User: A tyrosine near the C-terminus of bacterial 5-hydroxyisourate hydrolase marks the site this 71-residue minibinder is designed to cover.

The target sequence is: MSAITTHVLDTSRGCPASGVLVVLEVGDDGGYREVGRGTTDGDGRQKGLLPPGERPLQGRYRLTFHTGAYYAALGCESFYPTVSILFEIRDPAQHHHVPLLLSPHGYTTYRGS

The starting binder is: DREELFEEAMSLFLELLEENEGGGEFESSDSYRRAYRSARSVLRELMEDDDFDEEIAKLVARQFANEYFSQ

Computed backbone of the complex, before any changes:
Amino acid sequence: MSAITTHVLDTSRGCPASGVLVVLEVGDDGGYREVGRGTTDGDGRQKGLLPPGERPLQGRYRLTFHTGAYYAALGCESFYPTVSILFEIRDPAQHHHVPLLLSPHGYTTYRGS
Amino acid sequence: DREELFEEAMSLFLELLEENEGGGEFESSDSYRRAYRSARSVLRELMEDDDFDEEIAKLVARQFANEYFSQ
Repeated sequence: MSAITTHVLDTSRGCPASGVLVVLEVGDDGGYREVGRGTTDGDGRQKGLLPPGERPLQGRYRLTFHTGAYYAALGCESFYPTVSILFEIRDPAQHHHVPLLLSPHGYTTYRGS
Repeated sequence: DREELFEEAMSLFLELLEENEGGGEFESSDSYRRAYRSARSVLRELMEDDDFDEEIAKLVARQFANEYFSQ
């Protein structure tokens, strides 16, 4: 099981947001460096951003969701080219679930456990 | 327990719609029925997450009510 997971739900359509590219980056001295990527599956989930069983280092991480491309493929106008969520891992032993409730002109995120 | 949170979220969604709707007939509209089914479907997906709790259920209910009135 990957230590960092997400779940993208399209609240405007009432369904999982499948096929959303998600990029995970870790912060370092000069910015952010990509450490994983993947697309959400048919249930809107991405569970493989880091190798299974690997614990992330304590630090700052950034998830970038390519939501604009998702809506563009549906022929739907939307406001955000991407949605980026900055979060901190303070206890590497914990699972970090960062879902996205997405609509064309708004979003909500929260820390799952 | 999770089913109780689901029912509470759906009730909150309906309460929010009633508070912002000018009449009592919104429950019979196609728009309402679609929004209701969408909220139910998303809540069912989120219930699969290990961290599903009352706060998340309320966030979902509020987001769906907001989407309904943004149309």

How are edits judged?

Advisor: Each variant is compared with the parent sequence, the best design so far. Structures and effects on binding all come from computational prediction, not measurement.

User: Binder E67, in helix 3, touches and hydrogen-bonds to target S103. What happens to binding if we go with E67N?

Advisor: It's predicted to stay roughly unchanged, so the parent sequence stands. N67 hydrogen-bonds to target T11 and S103, while binder Q63 loses its bond to the target's L101 backbone. The changes may cancel.

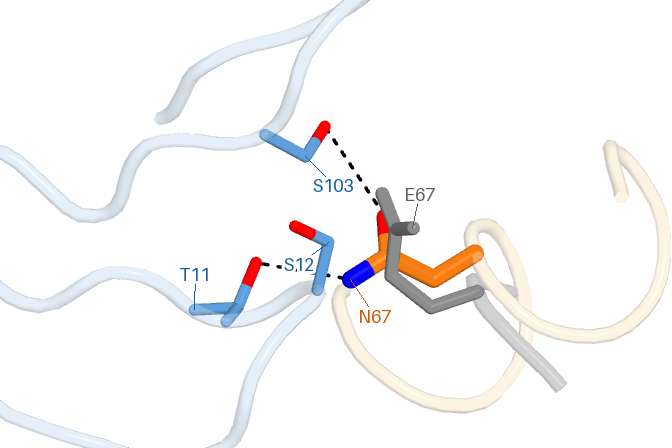
E67N near target T11, S12 and S103, with the old side chain gray, the new one orange and target residues blue. Here and below, any dashes link polar atoms that lie close in one sampled model; the text follows the consensus of the predictions, so the two can differ.

User: Binder I56 and L59, also in helix 3, both rest against target Y110. I'm tempted to drop the I56L plus L59S variant from the panel. Would that mean missing a better binder?

Advisor: No, drop it; predicted binding declines. The model can't place this variant reliably, so its contacts are unknown. Reduced hydrophobic cover for the tyrosine is a plausible cause, but neither edit can be blamed individually.

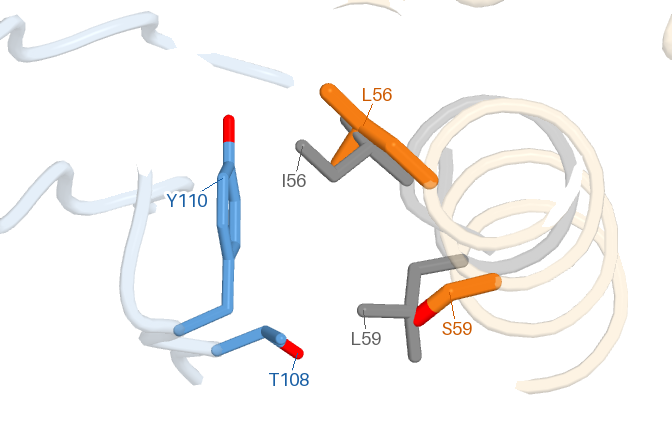
I56L and L59S near target T108 and Y110.

User: Binder E45, in helix 2, lies against target H7 and L9, close to the like-charged target D43. Say whether E45I raises binding when paired with L59A, which shortens that leucine on target Y110.

Advisor: It doesn't; predicted binding is flat, and the pair is set aside. I45 contacts target L9 and P16, A59 has no consistent partner, and binder Q63 gains a bond to the target's T108 backbone. Both edits could be neutral, or they could offset each other.

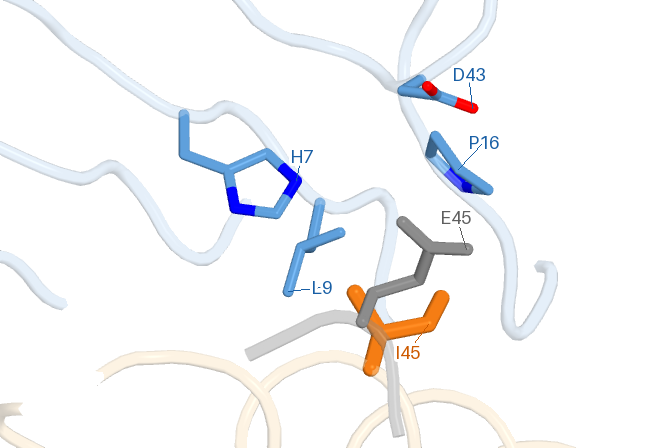
E45I near target H7, L9, P16 and D43.

User: Binder S38, in helix 2, only grazes target R13 and G14. Would the S38Q variant outcompete the parent sequence for the target?

Advisor: Plausibly not; they look evenly matched in the prediction, so the serine stays. Q38 lies against target R13 and G14 and hydrogen-bonds to the S12 backbone. Immobilizing a flexible glutamine may cost what those contacts earn.

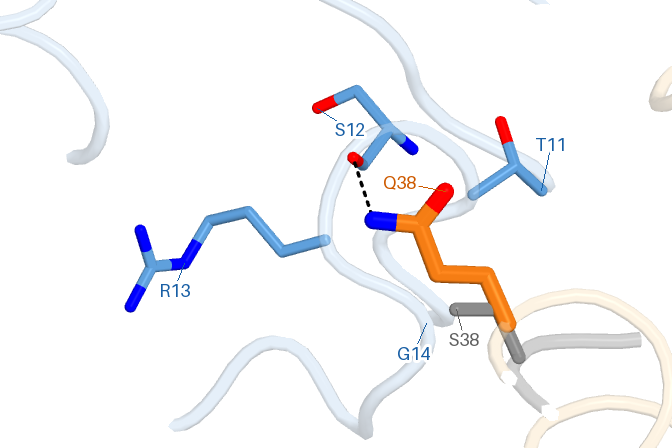
S38Q beside target T11, S12, R13 and G14.

User: Back to binder E45, touching target H7 and L9 near D43. Before I put E45I alone on the order sheet, tell me: does it hurt binding?

Advisor: No, it's predicted to help, and it joins the parent sequence. I45 nestles against target L9 and P16, probably suiting that nonpolar patch while removing repulsion from D43. The earlier pair's flat result now suggests that L59A cancels this gain.

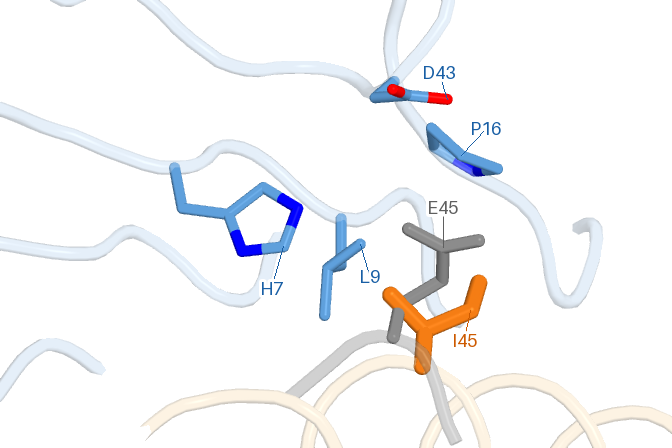
E45I beside target H7, L9, P16 and D43.

User: Binder Q63, in helix 3, touches target T11 and L101 and hydrogen-bonds to T11, T108 and the L101 backbone. What happens to binding with Q63L?

Advisor: Nothing much in the prediction, so the glutamine stays. L63 keeps only the contact with target L101. Elsewhere, binder I45 reaches target C15, binder D49 bonds to target H7, and binder E67 leaves target S12. Nonpolar contact and these shifts may make up for the lost hydrogen bonds.

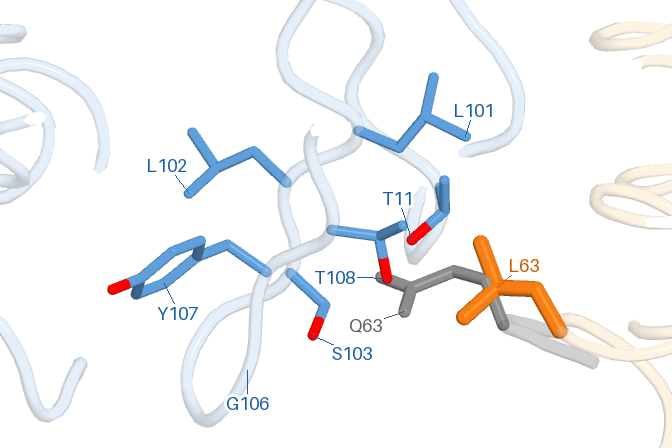
Q63L among target T11, L101, S103 and T108.

User: I'm tempted to drop Q63E, which puts an acid in place of that glutamine bonded to target T11, L101 and T108. Would I miss a better binder?

Advisor: No, drop it; modelled binding declines. E63 touches and bonds to target T108 alone. Glutamate has glutamine's shape but can't donate a side-chain hydrogen bond, and its charge is probably poorly accommodated here.

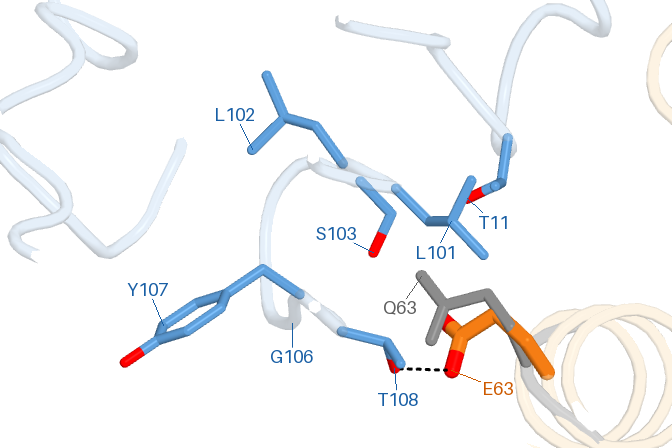
Q63E near target T11, L101 and T108.

User: Binder S38 just brushes the target stretch from T11 to G14. Say whether S38W raises binding.

Advisor: It doesn't; it lowers predicted binding sharply and is discarded. W38 presses against target S12, R13 and G14 and bonds to the R13 backbone. Those contacts don't explain the drop, though the bulky ring may crowd the loop.

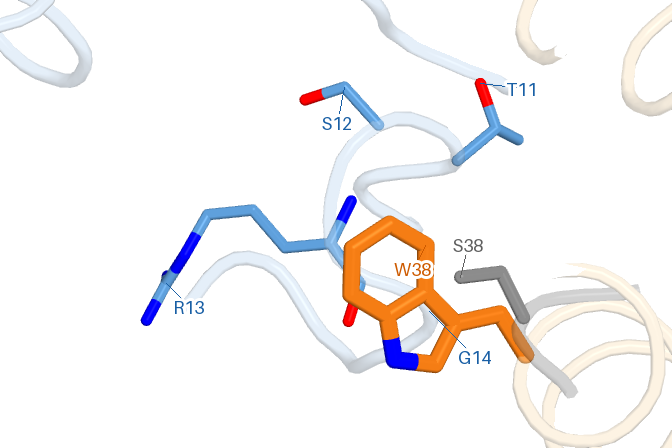
S38W beside target S12, R13 and G14.

User: Would Q63R, again replacing the binder glutamine that bonds to target T11, L101 and T108, outcompete the parent sequence?

Advisor: Yes, the prediction says it plausibly would, and R63 is carried forward. It hydrogen-bonds to target S103 and T108 and to the backbone of G106 and Y107, lying against both of those residues. Binder E67 also gains contact with target T11. Arginine's reach and positive, hydrogen-donating tip probably suit this oxygen-rich stretch.

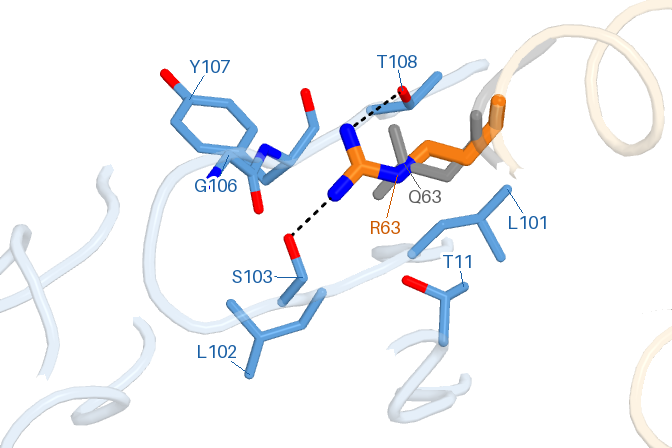
Q63R among target S103, G106, Y107 and T108.

User: Binder S38 still only skims target T11 through G14. Before I order S38N, does it hurt binding?

Advisor: No, it actually helps in the model, and it enters the parent sequence. N38 bonds to the target's S12 backbone and rests against R13 and G14, while binder R63 trades contact with target G106 for L101. Glutamine makes the same contacts at 38 without a gain, so the shorter amide may make them at less cost, although the parent sequences differ too.

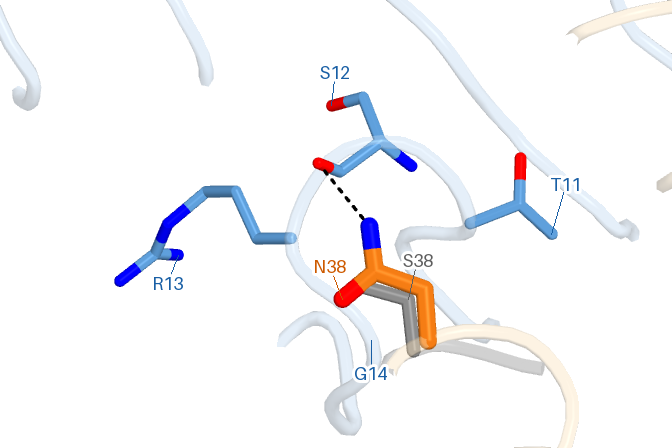
S38N beside target S12, R13 and G14.

User: Binder D51, in a loop, touches target G112 and S113 and bonds to the S113 backbone. What happens if we go with D51N?

Advisor: Predicted binding gets weaker, so the aspartate stays. N51 touches the same residues but loses the hydrogen bond. A carboxylate is a stronger acceptor than an amide, which may account for the difference.

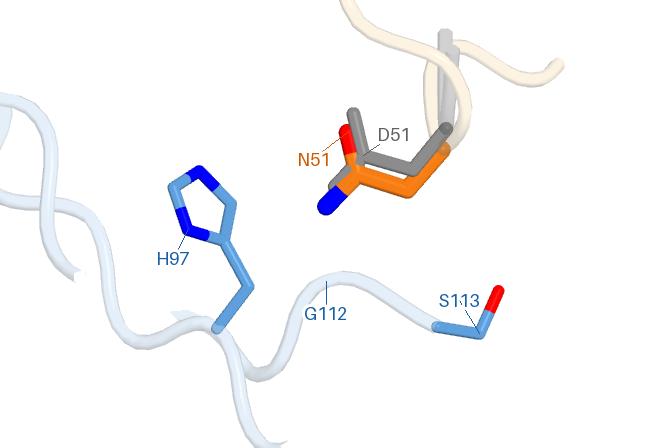
D51N near target H97, G112 and S113.

User: Binder D49, in the same loop, bonds to target H7 and forms a salt bridge with target R45. Binder F64, in helix 3, touches target T11. Would dropping the D49E plus F64V variant mean missing a better binder?

Advisor: Yes, keep it; it's predicted to bind better, and both edits carry forward. E49 retains the salt bridge without the H7 bond, and V64 still touches target T11. Binder N38 gains a bond to the target's G14 backbone, binder S41 meets G14, and binder V42 meets T11. Meanwhile, binder R63 loses its bonds to target S103, G106 and T108. Helix 2 may be seating more closely, but neither edit can take the credit alone.

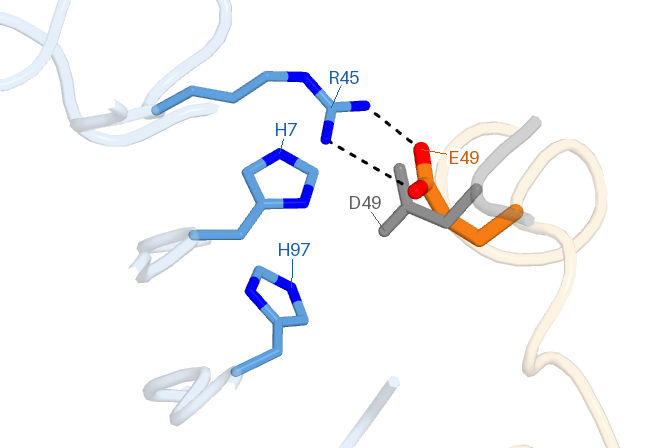
D49E near target H7, R45 and H97.

User: Binder I56 leans on target Y110. Say whether I56T raises binding.

Advisor: It doesn't; computed binding falls, so the isoleucine stays. T56 still touches Y110, but being smaller and more polar, it probably covers the ring less well. Binder R63 also loses target L101, and binder E67 shifts from target P104 and H105 toward S12.

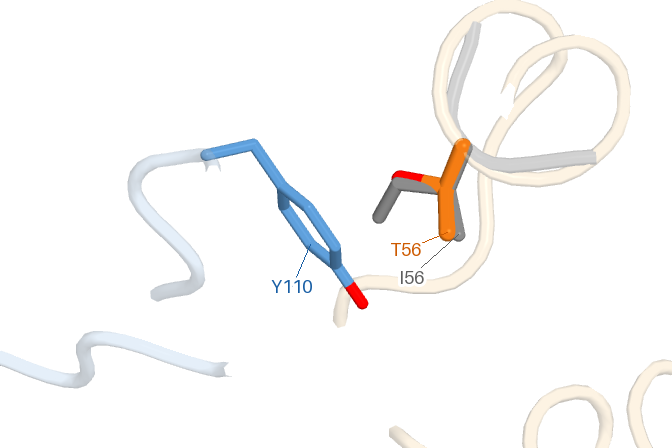
I56T beside target Y110.

User: Binder S29, in a loop, makes no lasting contact with the target. Would S29D outcompete the parent sequence?

Advisor: Plausibly not; the model has them about even, and the serine stays. D29 finds no steady partner either, so the position probably lies outside the interface.

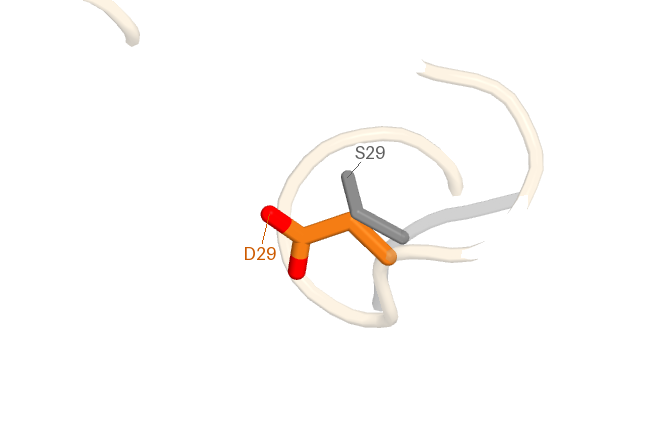
S29D, with no target residue close enough to draw.

User: Binder R63 now lies along target T11, L101, G106 and Y107. Before R63S goes on the order sheet, does it hurt binding?

Advisor: Yes, predicted binding suffers, so the arginine stays. S63 only hydrogen-bonds to target T108. Binder V42 loses target L9, and binder E67 swaps target P104 and H105 for S12 and S103. Serine is probably too short to fill the space, and it gives up the positive charge.

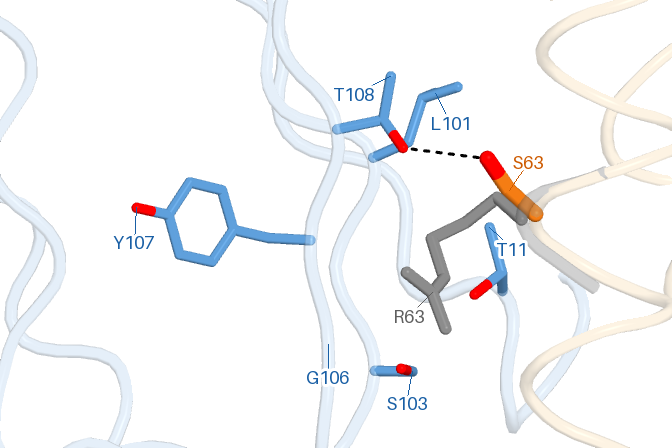
R63S near target T11, L101, Y107 and T108.

User: Binder S41, in helix 2, touches target G14. Binder E67 sits against target S103, P104 and H105, bonding to the histidine's side chain and backbone. What happens with S41E and E67R together?

Advisor: Predicted binding gets much weaker, and neither edit is kept. E41 still touches target G14, but R67 has no stable contact, and binder V42 loses target L9. Reversing the charge at 67 could be responsible, but so could a larger acid at 41.

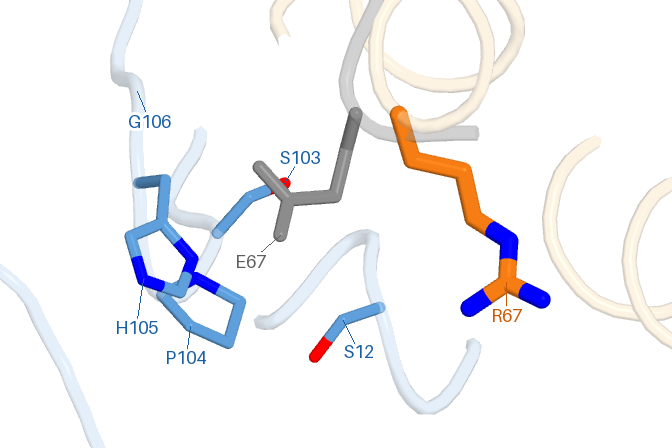
E67R near target S103, P104 and H105.

User: I'm tempted to drop R63K, which replaces the binder arginine lying along target T11, L101, G106 and Y107. Would I miss a better binder?

Advisor: No, it's predicted to bind about the same, so the parent sequence stands. K63 bonds to target T11 and S103 and touches L101, L102, Y107 and T108. Binder N38 and E67 gain bonds to target T11, and E67 also bonds to S103, while E67 loses P104 and the H105 backbone bond and binder V42 loses L9. Length and positive charge seem to matter more at 63 than the exact contacts.

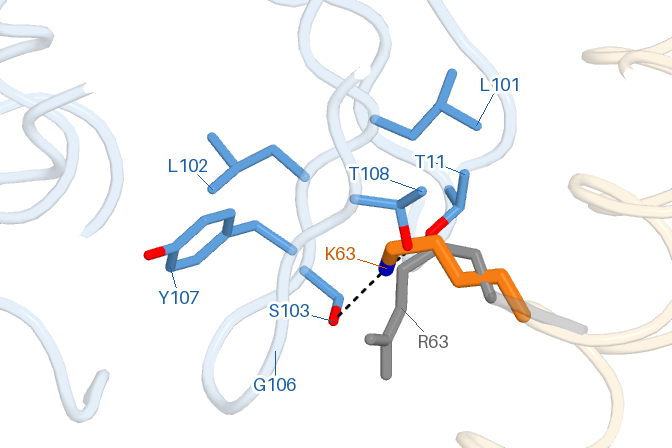
R63K among target T11, L101, S103, Y107 and T108.

User: Which design comes out best overall?

Advisor: The one carrying S38N, E45I, D49E, Q63R and F64V. It's predicted to bind far better than the starting design, with a confidently modelled interface.

Its sequence is: DREELFEEAMSLFLELLEENEGGGEFESSDSYRRAYRNARSVLRILMEEDDFDEEIAKLVARRVANEYFSQ

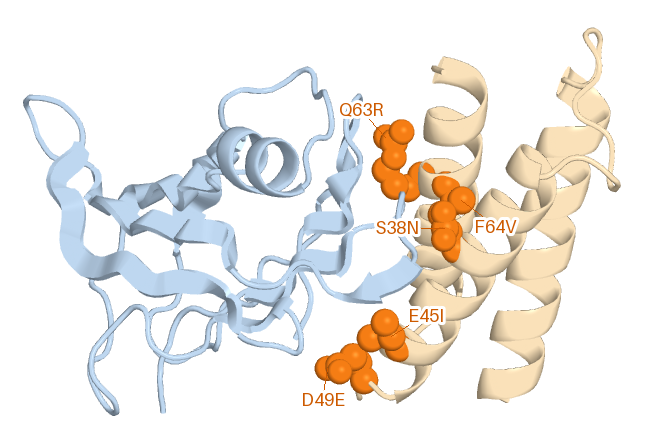
The final complex, with the target pale blue, the binder pale orange and side chains that differ from the start as orange spheres.

User: So what does this target want from a binder?

Advisor: The predictions favor nonpolar cover in two places: binder V42, I45 and L46 around target L9, and binder I56 and L59 over target Y110. At binder 63, they favor a long, positive side chain, arginine or lysine, reaching target L101 and Y107. At binder 38, they favor a compact amide that bonds to the backbone around target S12 and G14.

The best model also has binder acids at 49, for target R45, and at 51, for the target's S113 backbone. Binder E67 meets target H105, although asparagine is tolerated there in the starting design. E49 and V64 are supported only as a pair.

The predictions argue against tryptophan at binder 38, glutamate at 45, asparagine at 51, glutamate or serine at 63, smaller side chains over target Y110, and S41E combined with E67R.